Learning a nanobody interface with the ribonuclease P protein

The target, the ribonuclease P protein component from the Terrabacteria group: MKKKYRIKKYSEIDAVYRKRDAKNDSYFAVYQANDPEAKNFRFAMSIGTKYGNAVQRNLIKRRVRMIVSDLQDQFIINKLFLIVIRPKAKQLDYQEIKSKLTLLLKKSKLMENKNAKTL

The starting nanobody: QVQLVESGGALVQPGGSLRLSCAASGFTSRFSIMRWYRQAPGKEREWVAGIITLSGSTSYEDSVEGRFTISRDDARNTVYLQMNSLKPEDTAVYYCTKEVFDLRTGILEYYWGQGTQVTVSS

A model of the two together, with the target as the first chain:
């Protein structure tokens, strides 16, 4: 994950949680906040030690980074977001993770309309 | 290395009070969110209260607001849950959690304690 897409301040994590506006399913939660002066989106991930062992936690973190990277041109740039990874997500394969996360990111209004990017 | 230890759970009568403690050790981040959860027999864990250590901001689940107070002692790295006007429905195992942010990686990790039993019964 490139450093420019990383949340770098404690106050920004605080702001995302204090907004208390999450979109959820059984596997993930997505919190978001506005970042009005930003030149690109930024994000963080949250994962608990009850998710699994270090190998399992590193695998899911890598997969989530890959999904965010694959979608990077579709994100609204003036946003901060936080992806919470719940233990039940361990049951999912990569395509299921991508599908469920993409849906939550769209529900969180973090992504641009696809039709505007055709051509 | 890192550890959360809850204490203070007991049997109390309805209307009574208890104070739970959660001692944290081995954590180095200046930012954390500390939370209490509870789990009654046959039910899922539910969030009860939280405190953001940087700002001191607190929040509560609706059914406990006004009766429970979360607070902290930074010198002892300890968070408390003062529980007043206890009801039988407050009977549960109470768990402390701590979520910490690593600025270098952009990752938050959260940790669970082992829990402490609170029983409200006559």

Residues are numbered sequentially along each chain, not by an antibody scheme. All structures and binding effects here are computed rather than measured.

The target site combines a helical patch around Y10, I13, D14 and Y17 with a strand from A44 to G48, flanked by basic residues. Initially, the binder's CDR1 and CDR2 loops touch the patch, while CDR3 also pairs its backbone with the strand. Each candidate is made from and compared with the reference, the best design so far.

What does R104Q/T105Q/I107T do in CDR3?

Prediction: The modelled interface improves, and this candidate becomes the reference. Binder Q105 gains a backbone hydrogen bond to target R65, Q104 keeps one to target R6, and T107 still rests against target M45 and K61. Elsewhere, binder R30 meets target Y10, while binder G106 loses its bond to target M45. Shedding a positive charge beside a basic surface may help, but no replacement is isolated.

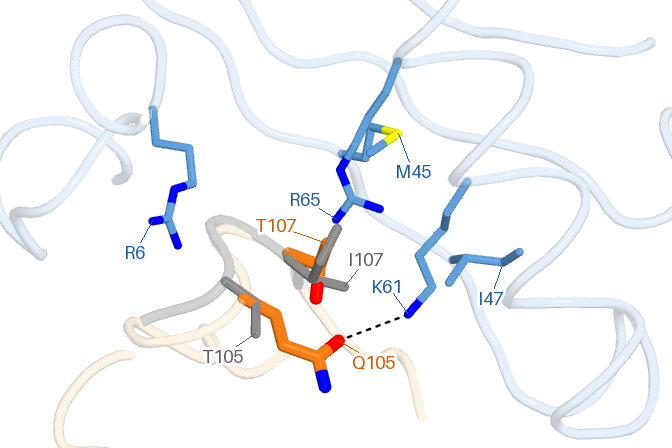
Binder I107T and T105Q near target M45, K61 and R65, with old side chains gray, new ones orange and target residues blue. Throughout, dashed lines are the polar contacts of just the one model drawn; a bond that most other predictions lack is treated as absent in the text.

How does the same loop respond to Q105S/G106Q/L108Q/E109D?

Prediction: The modelled interaction gets stronger, and all four replacements carry forward. In a shifted pose, binder Q106 hydrogen-bonds to the backbone of target M45 and I47, where glycine hardly made contact. Binder Q108 trades leucine's packing on target I13 and S46 for a hydrogen bond to S46. Binder D109 now bonds to target T49, and position 105 switches from target R65 to K61. Glutamine's amide both donates and accepts hydrogen bonds, which plausibly suits an exposed strand.

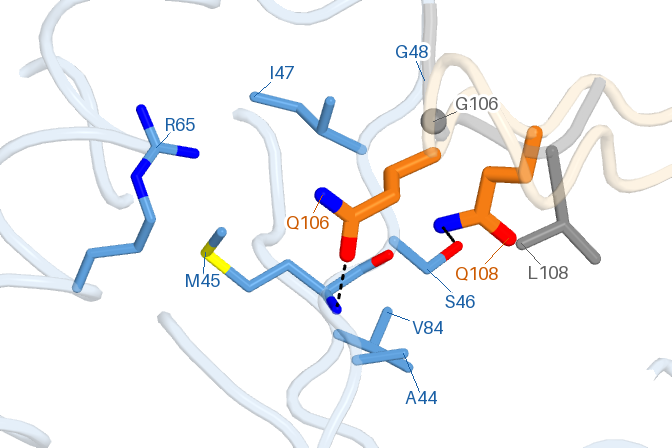
L108Q and G106Q beside target M45, S46 and I47, with the old binder laid onto the new pose.

What follows from T107I/Q108L/Y110D, also in CDR3?

Prediction: Predicted affinity decreases sharply, so the reference stays. The pose moves, bringing binder I107 against target M45 and K61, and binder L108 against target Y17, S46 and L82. Binder D110 bonds to the backbone of target T49. However, leucine cannot make glutamine's side-chain bond to target S46, and binder I52 leaves target Y17 and R18. The new packing apparently does not compensate.

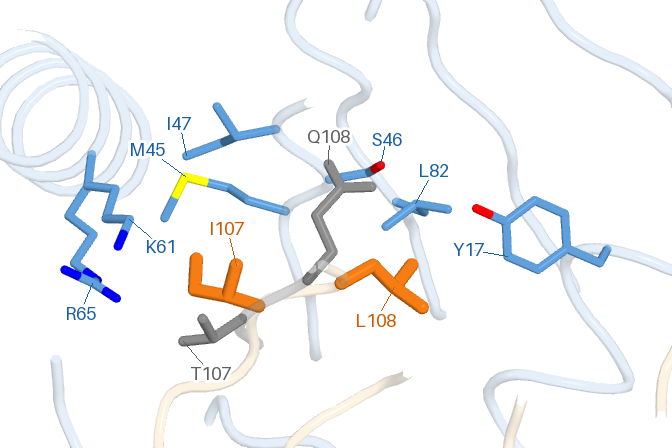
Q108L and T107I near target Y17, M45, S46 and K61, with the old binder laid onto the new pose.

What if R30Y/T107F puts aromatic rings in CDR1 and CDR3?

Prediction: The modelled interface deteriorates greatly, and the candidate is dropped. No reliable pose emerges. In the reference, binder R30 lies against target Y10, while T107 only grazes target I47 and T49. The rings may be hard to accommodate, but their contacts are unknown.

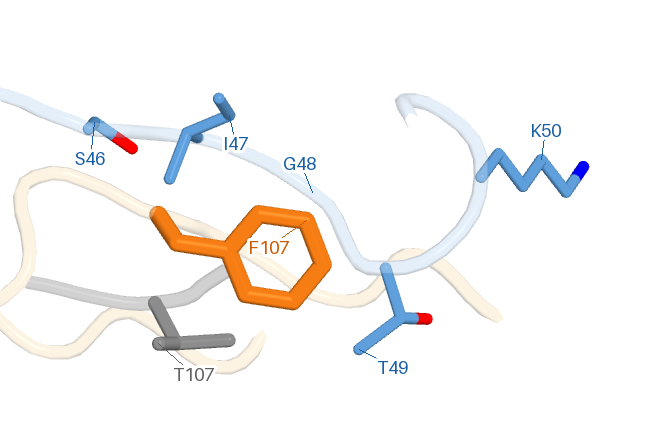
T107F near target I47, G48 and T49, with the variant laid onto the reference pose.

How does CDR3 fare with E99D/Q106G/Q108L/Y110T?

Prediction: The modelled interaction becomes much weaker, leaving the reference in place. The binder cannot be placed with confidence. It gives up both strand-binding glutamines and shortens E99, which bonded to target Y17. Those changes seem likelier causes than replacing binder Y110, which had no stable partner.

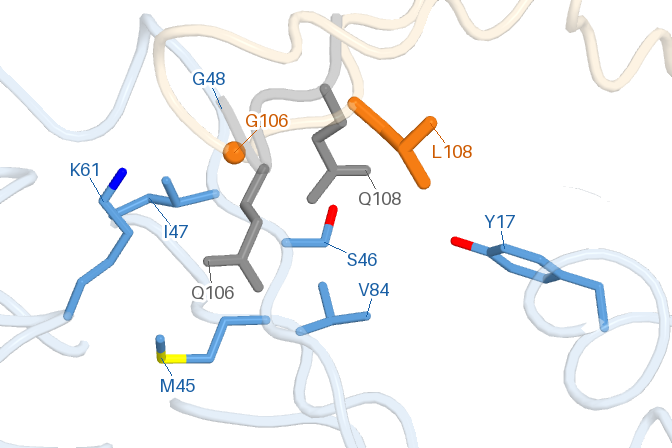
Q108L and Q106G near target M45, S46 and I47, overlaid on the reference pose.

Where does Q104R/Q106G/Q108M/Y110L take the design?

Prediction: A large decrease in predicted affinity rules this candidate out. The binder shifts, with G106, M108 and L110 pairing with the target strand and R104 bonding through backbone to target R6. Binder M108 also covers target I13 and Y17, but F31 and I52 lose their hold on Y17, and framework R45 approaches the like-charged target K50. Extensive backbone pairing is evidently not enough.

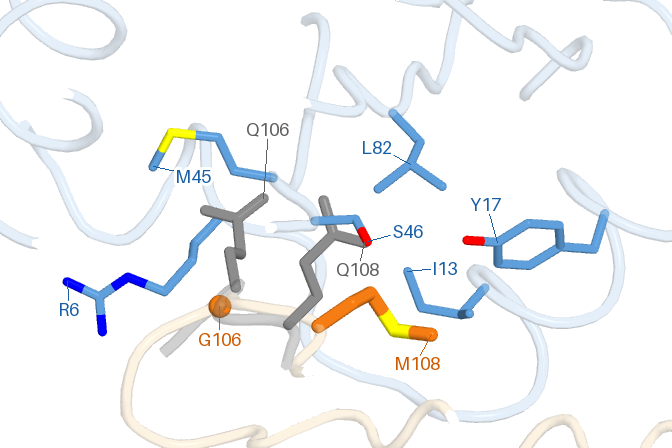
Q108M and Q106G near target I13, Y17, M45 and S46, with the old binder laid onto the new pose.

What comes of R30L/F101P, in CDR1 and CDR3?

Prediction: The modelled interface deteriorates severely, and neither replacement is kept. Binder F101 had nestled against target I13 and S46, and R30 against target Y10, but the new pose is uncertain. Proline removes the aromatic surface and restricts the backbone, either of which could unsettle CDR3.

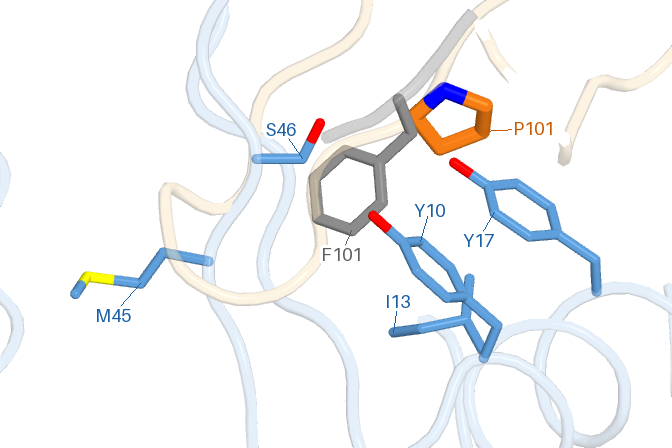
F101P near target I13 and S46, overlaid on the reference pose.

What happens when F31L/I52T/F101Y changes all three loops?

Prediction: Predicted affinity decreases substantially, and the reference holds. Binder L31 keeps target Y10, I13 and D14 but no longer reaches Y17. Binder T52 bonds to target D14 instead of covering Y17 and R18. Binder Y101 retains its packing and adds a bond to the backbone of target M45. Uncovering target Y17 may cost more than these bonds return.

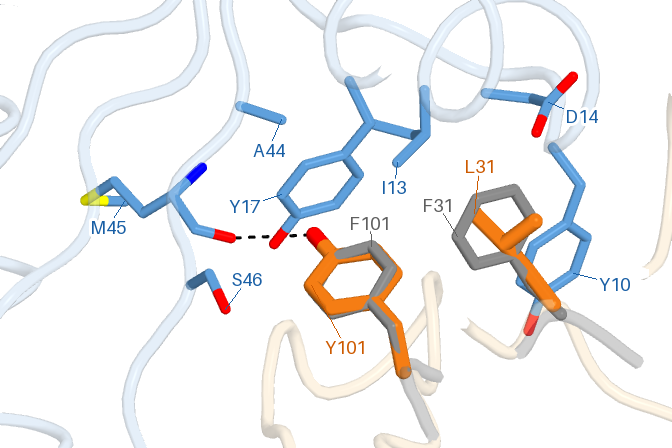
F31L and F101Y among target Y10, I13, Y17 and M45.

What does the CDR3 pair Q106G/Q108M do on its own?

Prediction: The modelled interaction gets far weaker, so the pair is discarded. There is no dependable pose to inspect. Neither glycine nor methionine can reproduce the amide hydrogen bonds to target M45 and S46. This supports the importance of the binder's two glutamines together, without separating their contributions.

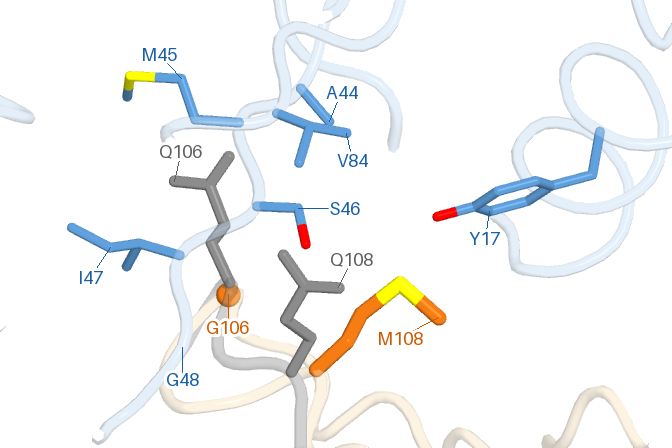
Q108M and Q106G beside target M45, S46 and I47, overlaid on the reference pose.

How does R30K/D109Y, in CDR1 and CDR3, compare?

Prediction: The reference stays, as predicted affinity decreases steeply. Binder Y109 leans on target I47 and bonds to K61, replacing aspartate's bond to target T49, while binder K30 loses target Y10. The pose shifts, and although binder F101 gains packing, F31 and I52 again leave target Y17. Local gains may be outweighed by losses across the interface.

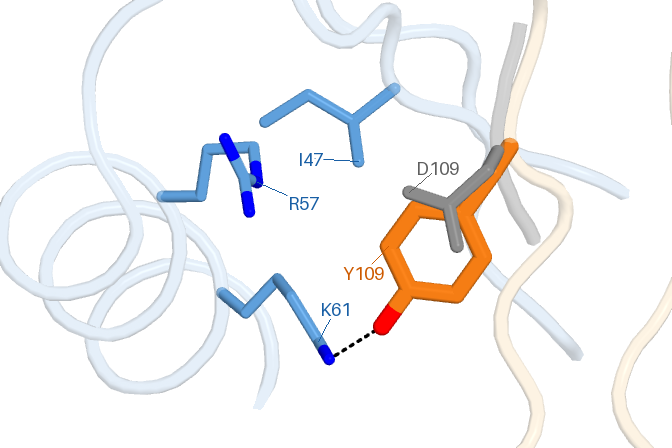
D109Y near target I47, R57 and K61, with the old binder laid onto the new pose.

What is the effect of S55K/S59Y/F101T/T107I across CDR2 and CDR3?

Prediction: The modelled interface deteriorates sharply, and nothing carries forward. In the reference, binder S55 bonds to target D14, S59 touches target R20, and F101 covers target I13. Enlarging the serines while shrinking the ring could spoil that fit, though without a trustworthy pose the cause remains open.

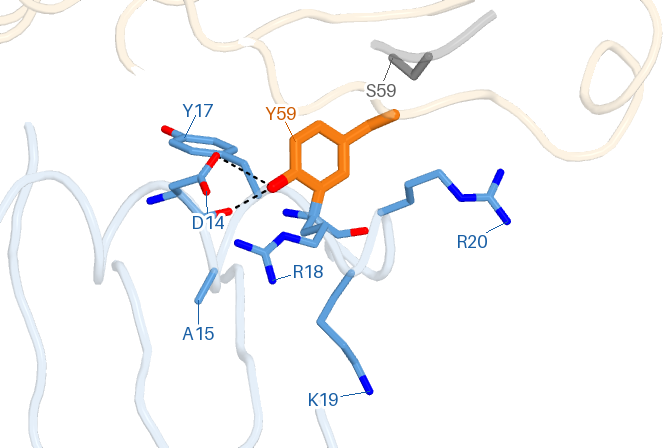
S59Y near target Y17, R18 and R20.

And what of I52Y/S55E/D109H in those same loops?

Prediction: A much weaker modelled interaction leaves the reference unchanged. The candidate's placement is unresolved. The replaced binder residues had engaged target Y17 and R18, D14, and T49, respectively. Glutamate at binder position 55 might repel target D14, but it cannot be singled out.

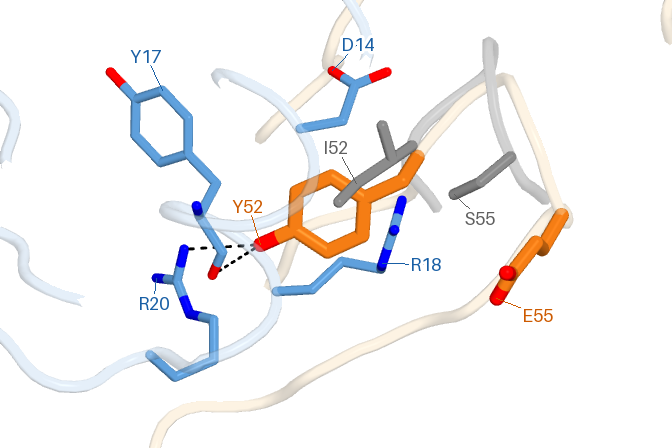
I52Y and S55E near target D14, Y17 and R18.

How does S55I/S59N/F101N/L103V affect CDR2 and CDR3?

Prediction: Predicted affinity decreases greatly, and the candidate is set aside. No convincing pose is found. Binder L103 had spread across target I7 through Y10 and joined F101 on target I13, so smaller side chains may leave this patch poorly covered. Binder I55 also lacks the hydroxyl that bonded to target D14.

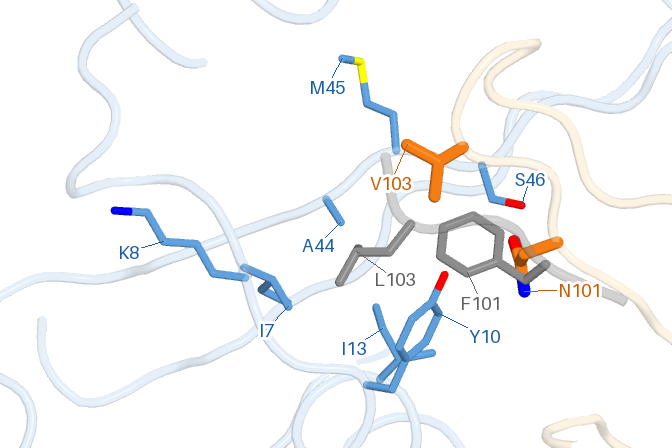
L103V and F101N near target I7, Y10 and I13, overlaid on the reference pose.

What changes with L54H/F101V/Q108H, again in CDR2 and CDR3?

Prediction: The modelled interaction is far weaker, and the reference is retained. Binder L54 had touched target Y10 and D14, while F101 and Q108 both met target S46. Valine offers less surface than phenylalanine, and histidine may not match glutamine's bonding geometry, but the pose is too uncertain to tell.

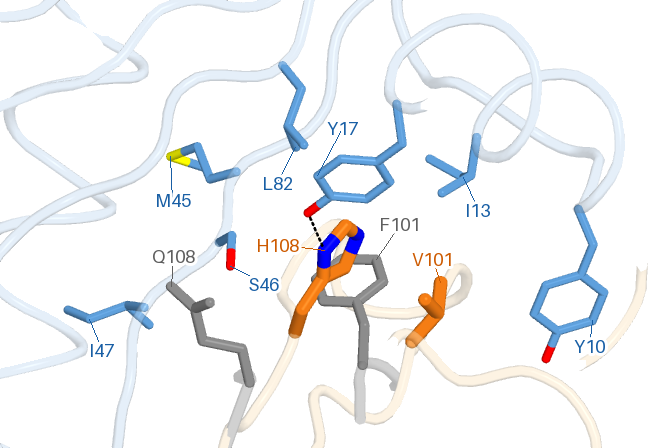
Q108H and F101V near target I13, S46 and I47.

What does F31N/S55D/Q106G/Q108L bring to the three loops?

Prediction: The modelled interface deteriorates heavily, so these replacements are dropped. The binder has no well-defined placement. It loses its strand-binding amides and the F31 ring that spanned target Y10, I13, D14 and Y17, and gains an acid where S55 faced target D14. Any of these could contribute.

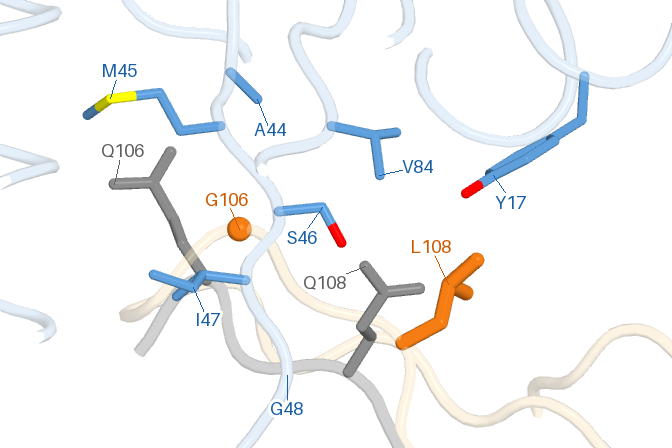
Q108L and Q106G near target M45, S46 and I47, overlaid on the reference pose.

How does the design respond to L54Y/Y110D, in CDR2 and CDR3?

Prediction: Predicted affinity increases, making this the new reference. Binder Y54 keeps target Y10 and D14 and extends to S11, while position 110 still has no lasting contact. Binder S55 loses its backbone bond to target D14, and Q108 its packing on target I47, so neither seems essential. The broader ring is a plausible contributor, though binder D110 could also help by complementing the target's positive charge.

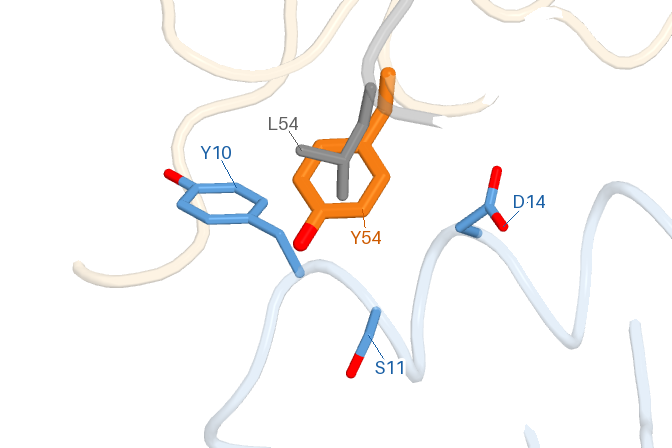
L54Y beside target Y10, S11 and D14.

This candidate is the best overall, with a modelled interaction far stronger than at the start. It carries L54Y/R104Q/T105S/G106Q/I107T/L108Q/E109D/Y110D.

Its sequence: QVQLVESGGALVQPGGSLRLSCAASGFTSRFSIMRWYRQAPGKEREWVAGIITYSGSTSYEDSVEGRFTISRDDARNTVYLQMNSLKPEDTAVYYCTKEVFDLQSQTQDDYWGQGTQVTVSS

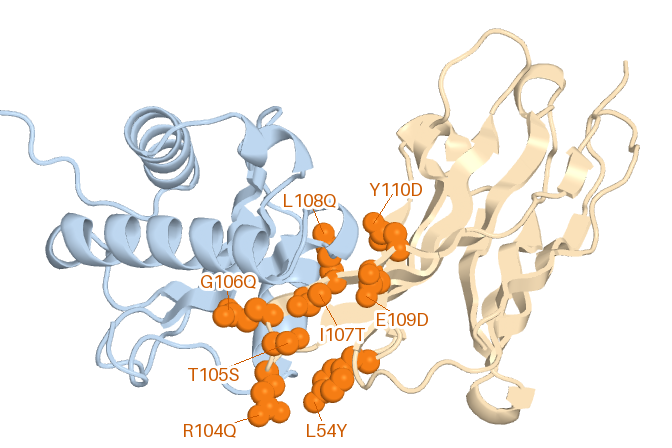
The whole final complex, with the target pale blue, the binder pale orange and side chains that differ from the start as orange spheres.

The predictions favor a binder that covers the helical patch and meets the strand with polar groups. Around target Y10, I13 and Y17, that means aromatic residues at binder positions 31, 54 and 101, supported by aliphatic I33, I52 and L103 and by R30. Small polar binder residues at 55, 57 and 59 suit target D14 and R20. Along the strand, the predictions favor binder Q106 and Q108 for hydrogen bonds to target M45, S46 and I47, with binder D109 reaching target T49.

They disfavor exchanging those glutamines for glycine and hydrophobic residues, replacing binder F101, enlarging binder S55, or drawing binder F31 and I52 away from target Y17. Because every candidate combines replacements, these preferences are firmer for groups of residues than for any single position.